The surface this binder covers on the DUF503 domain-containing protein from Synergistales is mostly a face of beta strands, lined with residues such as tryptophan, isoleucine, alanine and leucine. Loops from both ends of the chain border it.

Target sequence: MTLSMHDVFWGIMLVHLRIHGASSLKDRRQVVRSLVERLRKRWNVTVADLGPDASWTDVRLALGTLGSSYDSVFSRLEEAESFLRRREEESDFFIVSVQREVDRYDTFPD

The binder is a 64-residue minibinder with three helices. Helix 3 lies on the strands, helix 2 covers one edge, and helix 1 reaches the target's two ends.

Starting design: MSDEFDEKVKKEADKLAKQVEEKLKEKDNPLAKKIYDTLVEEQKNPQQVLAALIIVYKLMEKSS

Structure prediction before any mutation:
């Protein structure tokens, strides 16, 4: 049987973090580098650092991944979120919001 | 084998890349353009490339 793009699922996760006591861009870069490298390695997800807006304490990350089922894509993003929440307990940042979207590729907009 | 699947994913990535490039020409979106220029090029396989393009597309969708 030939695989079809109709059997492909995509997942996107947008993460907004706020760093507590950070007072410099260097502090921000260290947090971001640590998170991004671990996320890419452990879950093989594509990760983009969306940068800060007006404040050095804001970190916005976008994660992306593909998979062969809704559940596998959803679970991978859930595991990545769980990692971030564990790091929240150990680090000087907290999670402001997490938004996930998982859908079949065929519904991807034109 | 996964080679057939990767070929299909690459075709879809090419299609999406064209859509993204056209939208970036139509409307100024510095963040999406930066991510497109830096992230997509860095990926090693078709699935990662497509995932990166989906990120860019979603960024344009949210900021429009």
């Amino acid at each position: 049987m030939t695989l079809s793009m109709h059997d492909v699922f995509w997942g996107i996760m947008l993460v907004h973090l706020r760093i507590h006591g950070a007072s410099s861009l260097k502090d921000r870069r260290q947090v971001v580098r640590s998170l991004v490298e671990r996320l890419r390695k452990r879950w093989n997800v594509t990760v983009a650092d969306l940068g800060p807006d007006a404040s050095w304490t804001d970190v916005r990350l976008a994660l992306g991944t593909l998979g062969s089922s809704y559940d596998s894509v959803f679970s991978r993003l859930e595991e990545a979120e769980s990692f971030l929440r564990r790091r929240e307990e150990e680090s000087d940042f907290f999670i402001v919001s997490v938004q996930r979207e998982v859908d079949r590729y065929d519904t991807f907009p034109d | 084998m996964s080679d057939e699947f990767d070929e299909k994913v690459k075709k879809e990535a090419d299609k999406l890349a064209k859509q993204v490039e056209e939208k970036l020409k139509e409307k100024d979106n510095p963040l999406a353009k930066k991510i497109y220029d830096t992230l997509v090029e860095e990926q090693k396989n078709p699935q990662q490339v497509l995932a990166a393009l989906i990120i860019v597309y979603k960024l344009m969708e949210k900021s429009s």

All structures and binding changes here are computed by a model, not measured. Each round alters the parent sequence, meaning the best design so far.

Round 1 tries K8L in helix 1. Its predicted affinity comes out ahead of the parent's. The lysine hydrogen-bonds to the backbone of target L3 and rests against M5, while the leucine gives up that bond and packs against L3, S4 and M5. A greasy side chain seems to suit this largely nonpolar stretch, and K8L joins the parent sequence.

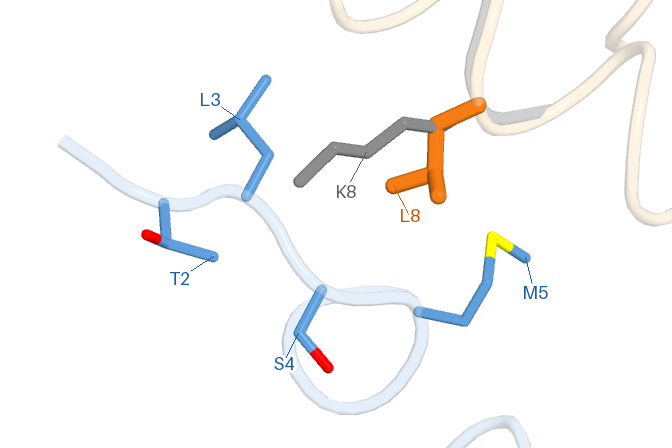
K8L beside target L3, S4 and M5, with the old side chain gray, the new one orange and target residues blue. The close-ups each come from a single predicted structure, whose polar contacts are dashed; the text follows the consensus of the predictions, so the two can differ.

Round 2 pairs Y57W and K62L in helix 3. This binder is predicted to bind about as strongly as the parent. The tryptophan covers target F108 and P109 but loses the tyrosine's hydrogen bond to the P109 backbone, and the leucine only grazes target L14, where the lysine packed. Gains and losses may cancel, and the parent stays.

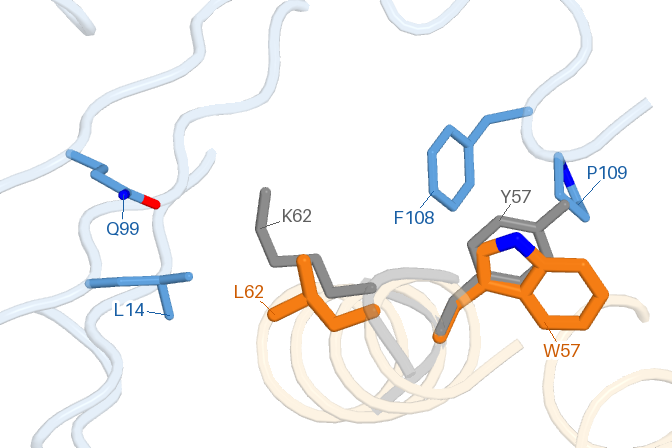
Y57W and K62L with target L14, F108 and P109.

For L59W, in round 3, the model expects binding to fall sharply. The leucine in helix 3 sits against target L50, but with tryptophan the model cannot settle on a placement for the binder. The ring may be too large, though there are no reliable contacts to check. Leucine stays.

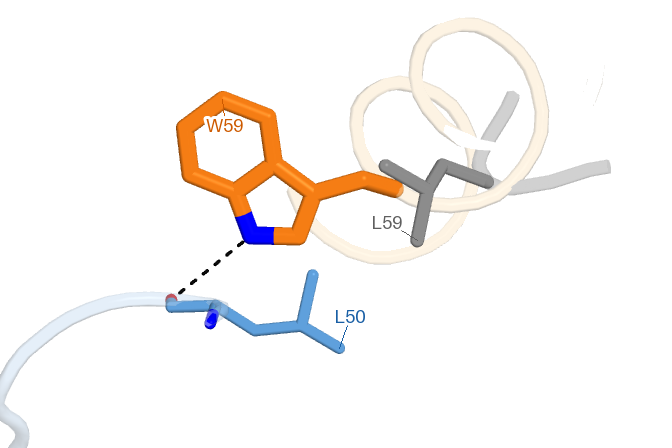
L59W near target L50.

With Q43A, in round 4, the binder is expected to bind less tightly. This loop glutamine only brushes target T46, and alanine makes no lasting contact. Elsewhere a salt bridge to target R40 appears, while contacts with target A48 and D110 disappear. The cost may be indirect, through the loop's shape, and the change is dropped.

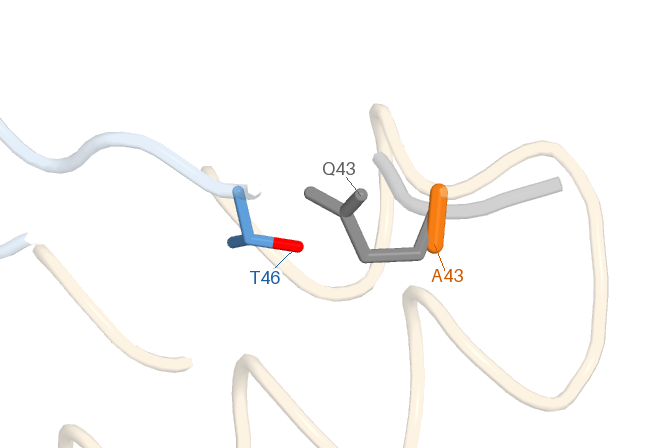
Q43A near target T46.

Round 5 combines E4H in helix 1 with K62E in helix 3. The predicted effect on binding is unfavorable. The histidine loses the glutamate's faint touch on target L3, and the new glutamate at 62 hardly reaches target L14. Binder Y57 also loses its hydrogen bond to target P109. Neither change can be blamed alone, and neither is kept.

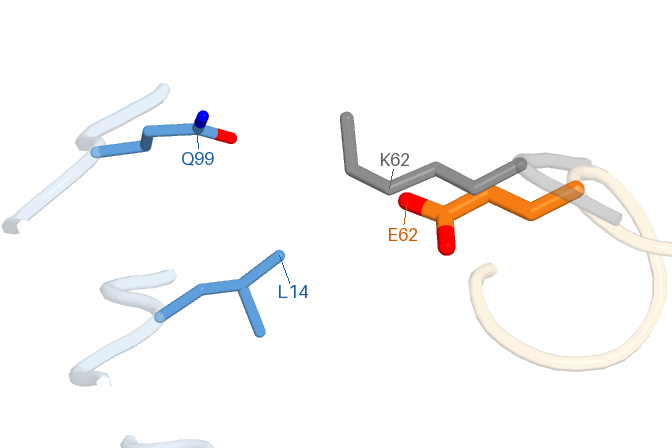
K62E with target L14 and Q99.

Round 6 brings A17K and Q19K in helix 1, plus Q48L in helix 3. Modelled affinity comes out ahead of the parent's. Position 17 has no steady target contact either way. K19 keeps the hydrogen bond to the backbone of target F108 and turns one with D110 into a salt bridge. L48 packs against target N44, V45 and T46, where glutamine made only glancing contact.

Both charge pairing and better packing could contribute, but this round cannot divide the credit. All three changes enter the parent sequence.

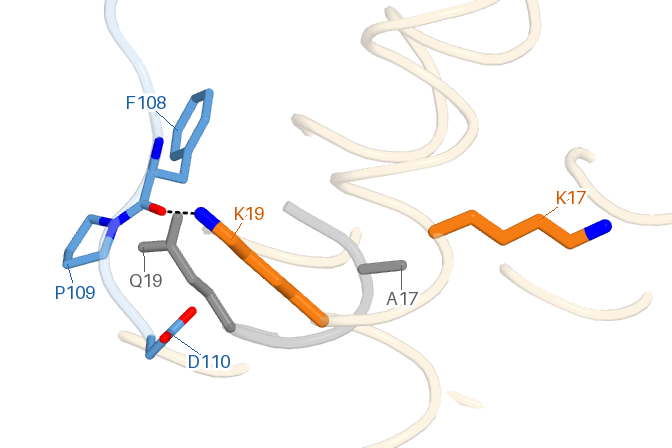
Q19K and A17K with target F108, P109 and D110.

Round 7 tests Q47M and A52V in helix 3. This binder is predicted to bind far more weakly. Methionine lies against target L66 as glutamine did, and valine presses more closely on target T46. Meanwhile, helix 1 loses contacts with target L66, G67 and S68. Extra bulk under helix 3 may shift the binder, and both changes are discarded.

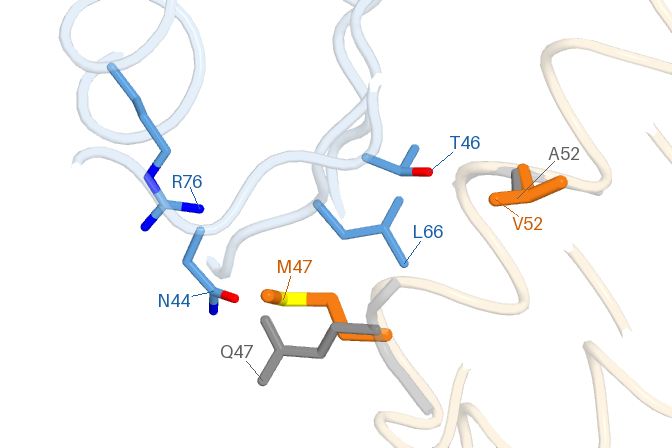
Q47M and A52V with target N44, T46 and L66.

For E4D, E12Q and L48F, in round 8, the model expects a steep fall in binding. The shorter aspartate slips back from target L3, while Q12 keeps the glutamate's contacts with target M5 and Y105. F48 meets the same residues as leucine, but binder F5 loses target G67 and S68. These modest shifts don't clearly explain so large a drop. The parent stays.

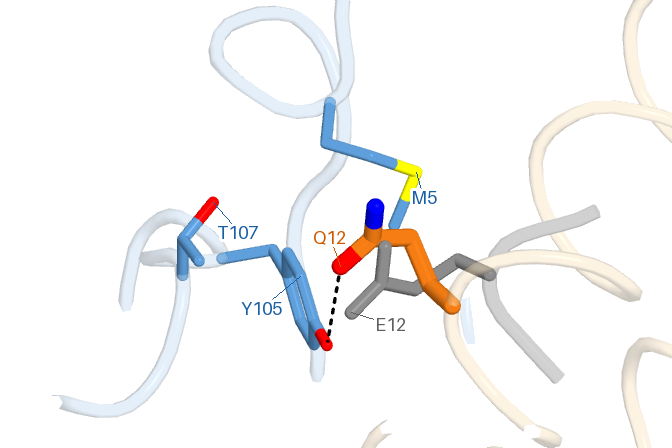
E12Q with target M5, Y105 and T107.

With V9A and L59M, in round 9, the binder is expected to bind much less tightly. Alanine no longer reaches target L66 from helix 1, while methionine retains leucine's contact with target L50. Lost packing at position 9 is a plausible cause, though it is not tested alone. Neither change is kept.

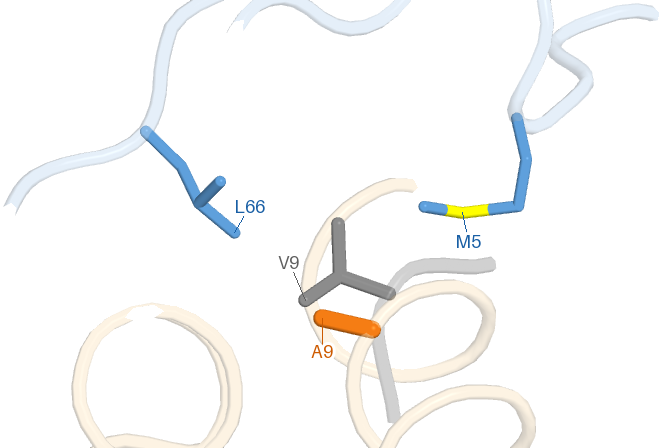
V9A with target M5 and L66.

Round 10 puts L8F and K23P into helix 1. The predicted effect is strongly unfavorable. Phenylalanine leaves target L3, S4 and M5 for V8 and T107, and proline loses the lysine's hydrogen bond to the backbone of target D110. Proline also tends to disrupt helices, so either change could be responsible. Both are dropped.

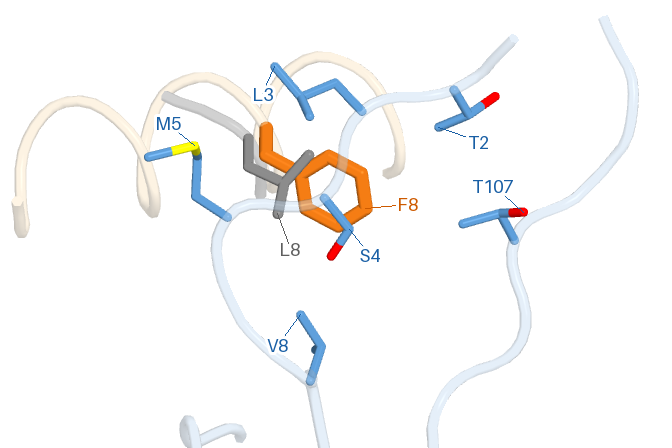
L8F with target L3, S4, M5, V8 and T107.

Round 11 makes the single change L48H. Its computed affinity comes out far behind the parent's. Histidine forms hydrogen bonds with target N44 but gives up leucine's packing across N44, V45 and T46. Close nonpolar contact appears to be worth more here than those bonds, so leucine stays.

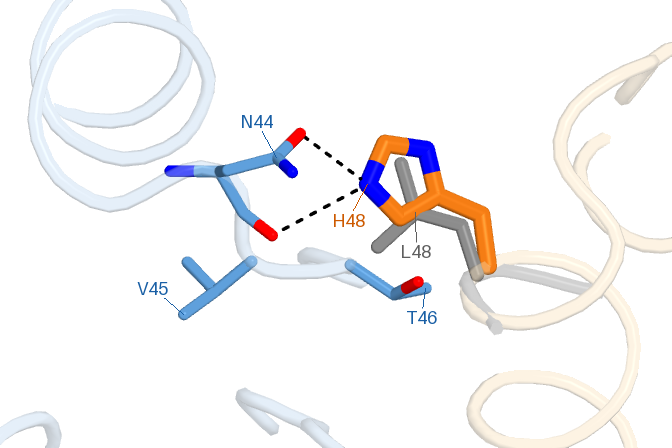
L48H with target N44, V45 and T46.

Round 12 tries L8I. This binder is predicted to bind about as strongly as the parent. Isoleucine covers the same target residues, L3, S4 and M5, suggesting that the site accepts either branching pattern at this size. The parent keeps its leucine.

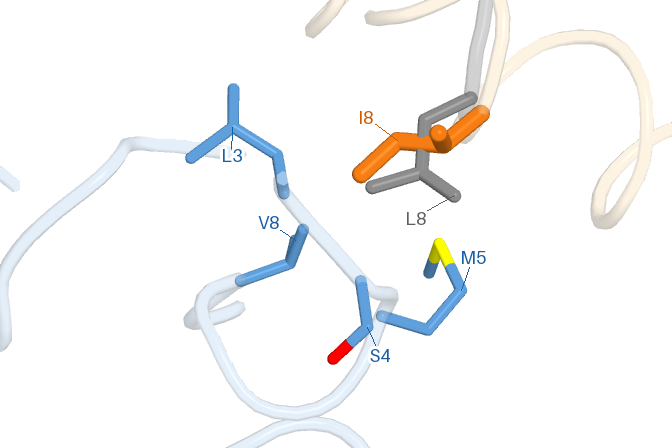
L8I with target L3, S4, M5 and V8.

For L8I, K19Q and L48Q, in round 13, the model expects binding to fall. I8 again keeps leucine's contacts. Q19 loses both the salt bridge to target D110 and the backbone bond to F108, while Q48 trades packing for hydrogen bonds to target N44 and T46. Since L8I alone is neutral, the two returns to glutamine probably carry the cost. The parent stays.

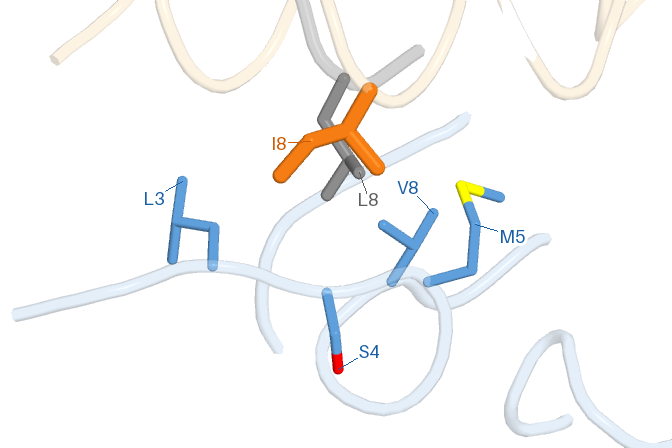
L8I alongside target L3, S4, M5 and V8.

With F5W and L48F, in round 14, the binder is expected to bind far less tightly. In helix 1, tryptophan keeps target V8 and gains L3 but abandons G67 and S68. F48 keeps target N44 and T46 but loses V45. Both variants carrying F48 fare badly, which hints at a poor fit for the ring, although other changes accompany it each time. Neither change is kept.

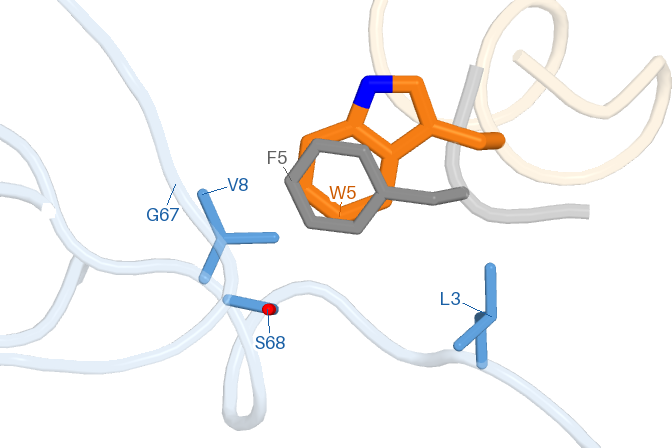
F5W with target L3, V8, G67 and S68.

Round 15 tests D6N in helix 1. The predicted effect is neutral. Neither side chain has a lasting contact with the target, so removing this charge probably matters little. The parent stays.

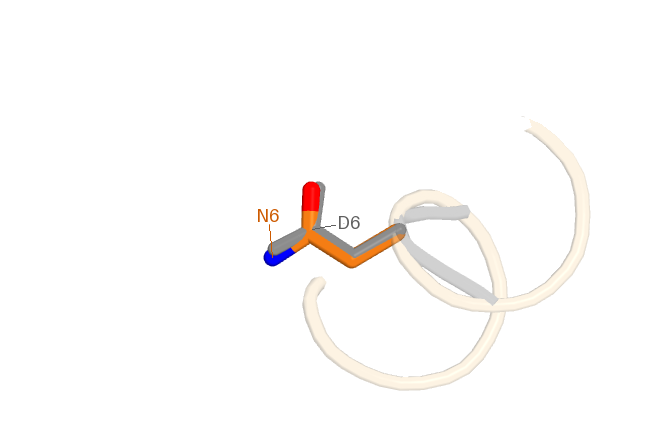
D6N, with no target residue close enough to be drawn.

Round 16 combines K34R in helix 2 with V56I in helix 3. Predicted affinity comes out ahead of the parent's. Arginine hydrogen-bonds to the backbone of target D49, where lysine had no steady contact, perhaps thanks to its longer reach. Position 56 stays off the interface, though isoleucine could help the binder's own packing. The two are not tested separately, and both are kept.

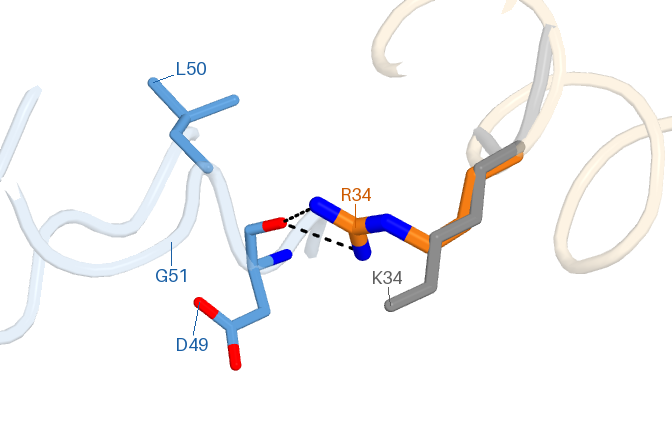
K34R with target D49, L50 and G51.

That design is the best overall. It carries K8L, A17K, Q19K, K34R, Q48L and V56I, and is predicted to bind far better than the start, with a confidently modelled interface.

Final design: MSDEFDELVKKEADKLKKKVEEKLKEKDNPLAKRIYDTLVEEQKNPQLVLAALIIIYKLMEKSS

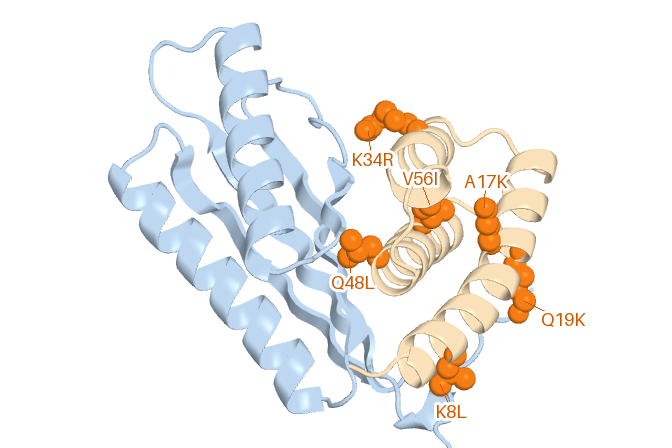
The final complex, with the target pale blue, the binder pale orange and the side chains that differ from the start as orange spheres.

For this target, the predictions favor medium-sized nonpolar side chains at the binder's main packing sites. The clearest evidence supports leucine or isoleucine at 8, against target L3 to M5, and leucine at 48, across target N44 to T46. Binder F5, V9 and L59 also look worth keeping. Binder L50, A51, I54 and I55 cover the center of the site, though they are never varied.

Around that center, the favored design has lysine at 19 and 23 for the target's acidic tail, and arginine at 34 for the backbone of target D49. Both K19 and R34 arrive alongside other changes, so their individual value is less certain. The predictions argue against tryptophan at 59, histidine at 48 and alanine at 43. With less certainty, they also discourage larger rings at 5, 8 and 48, added bulk at 52, and proline at 23.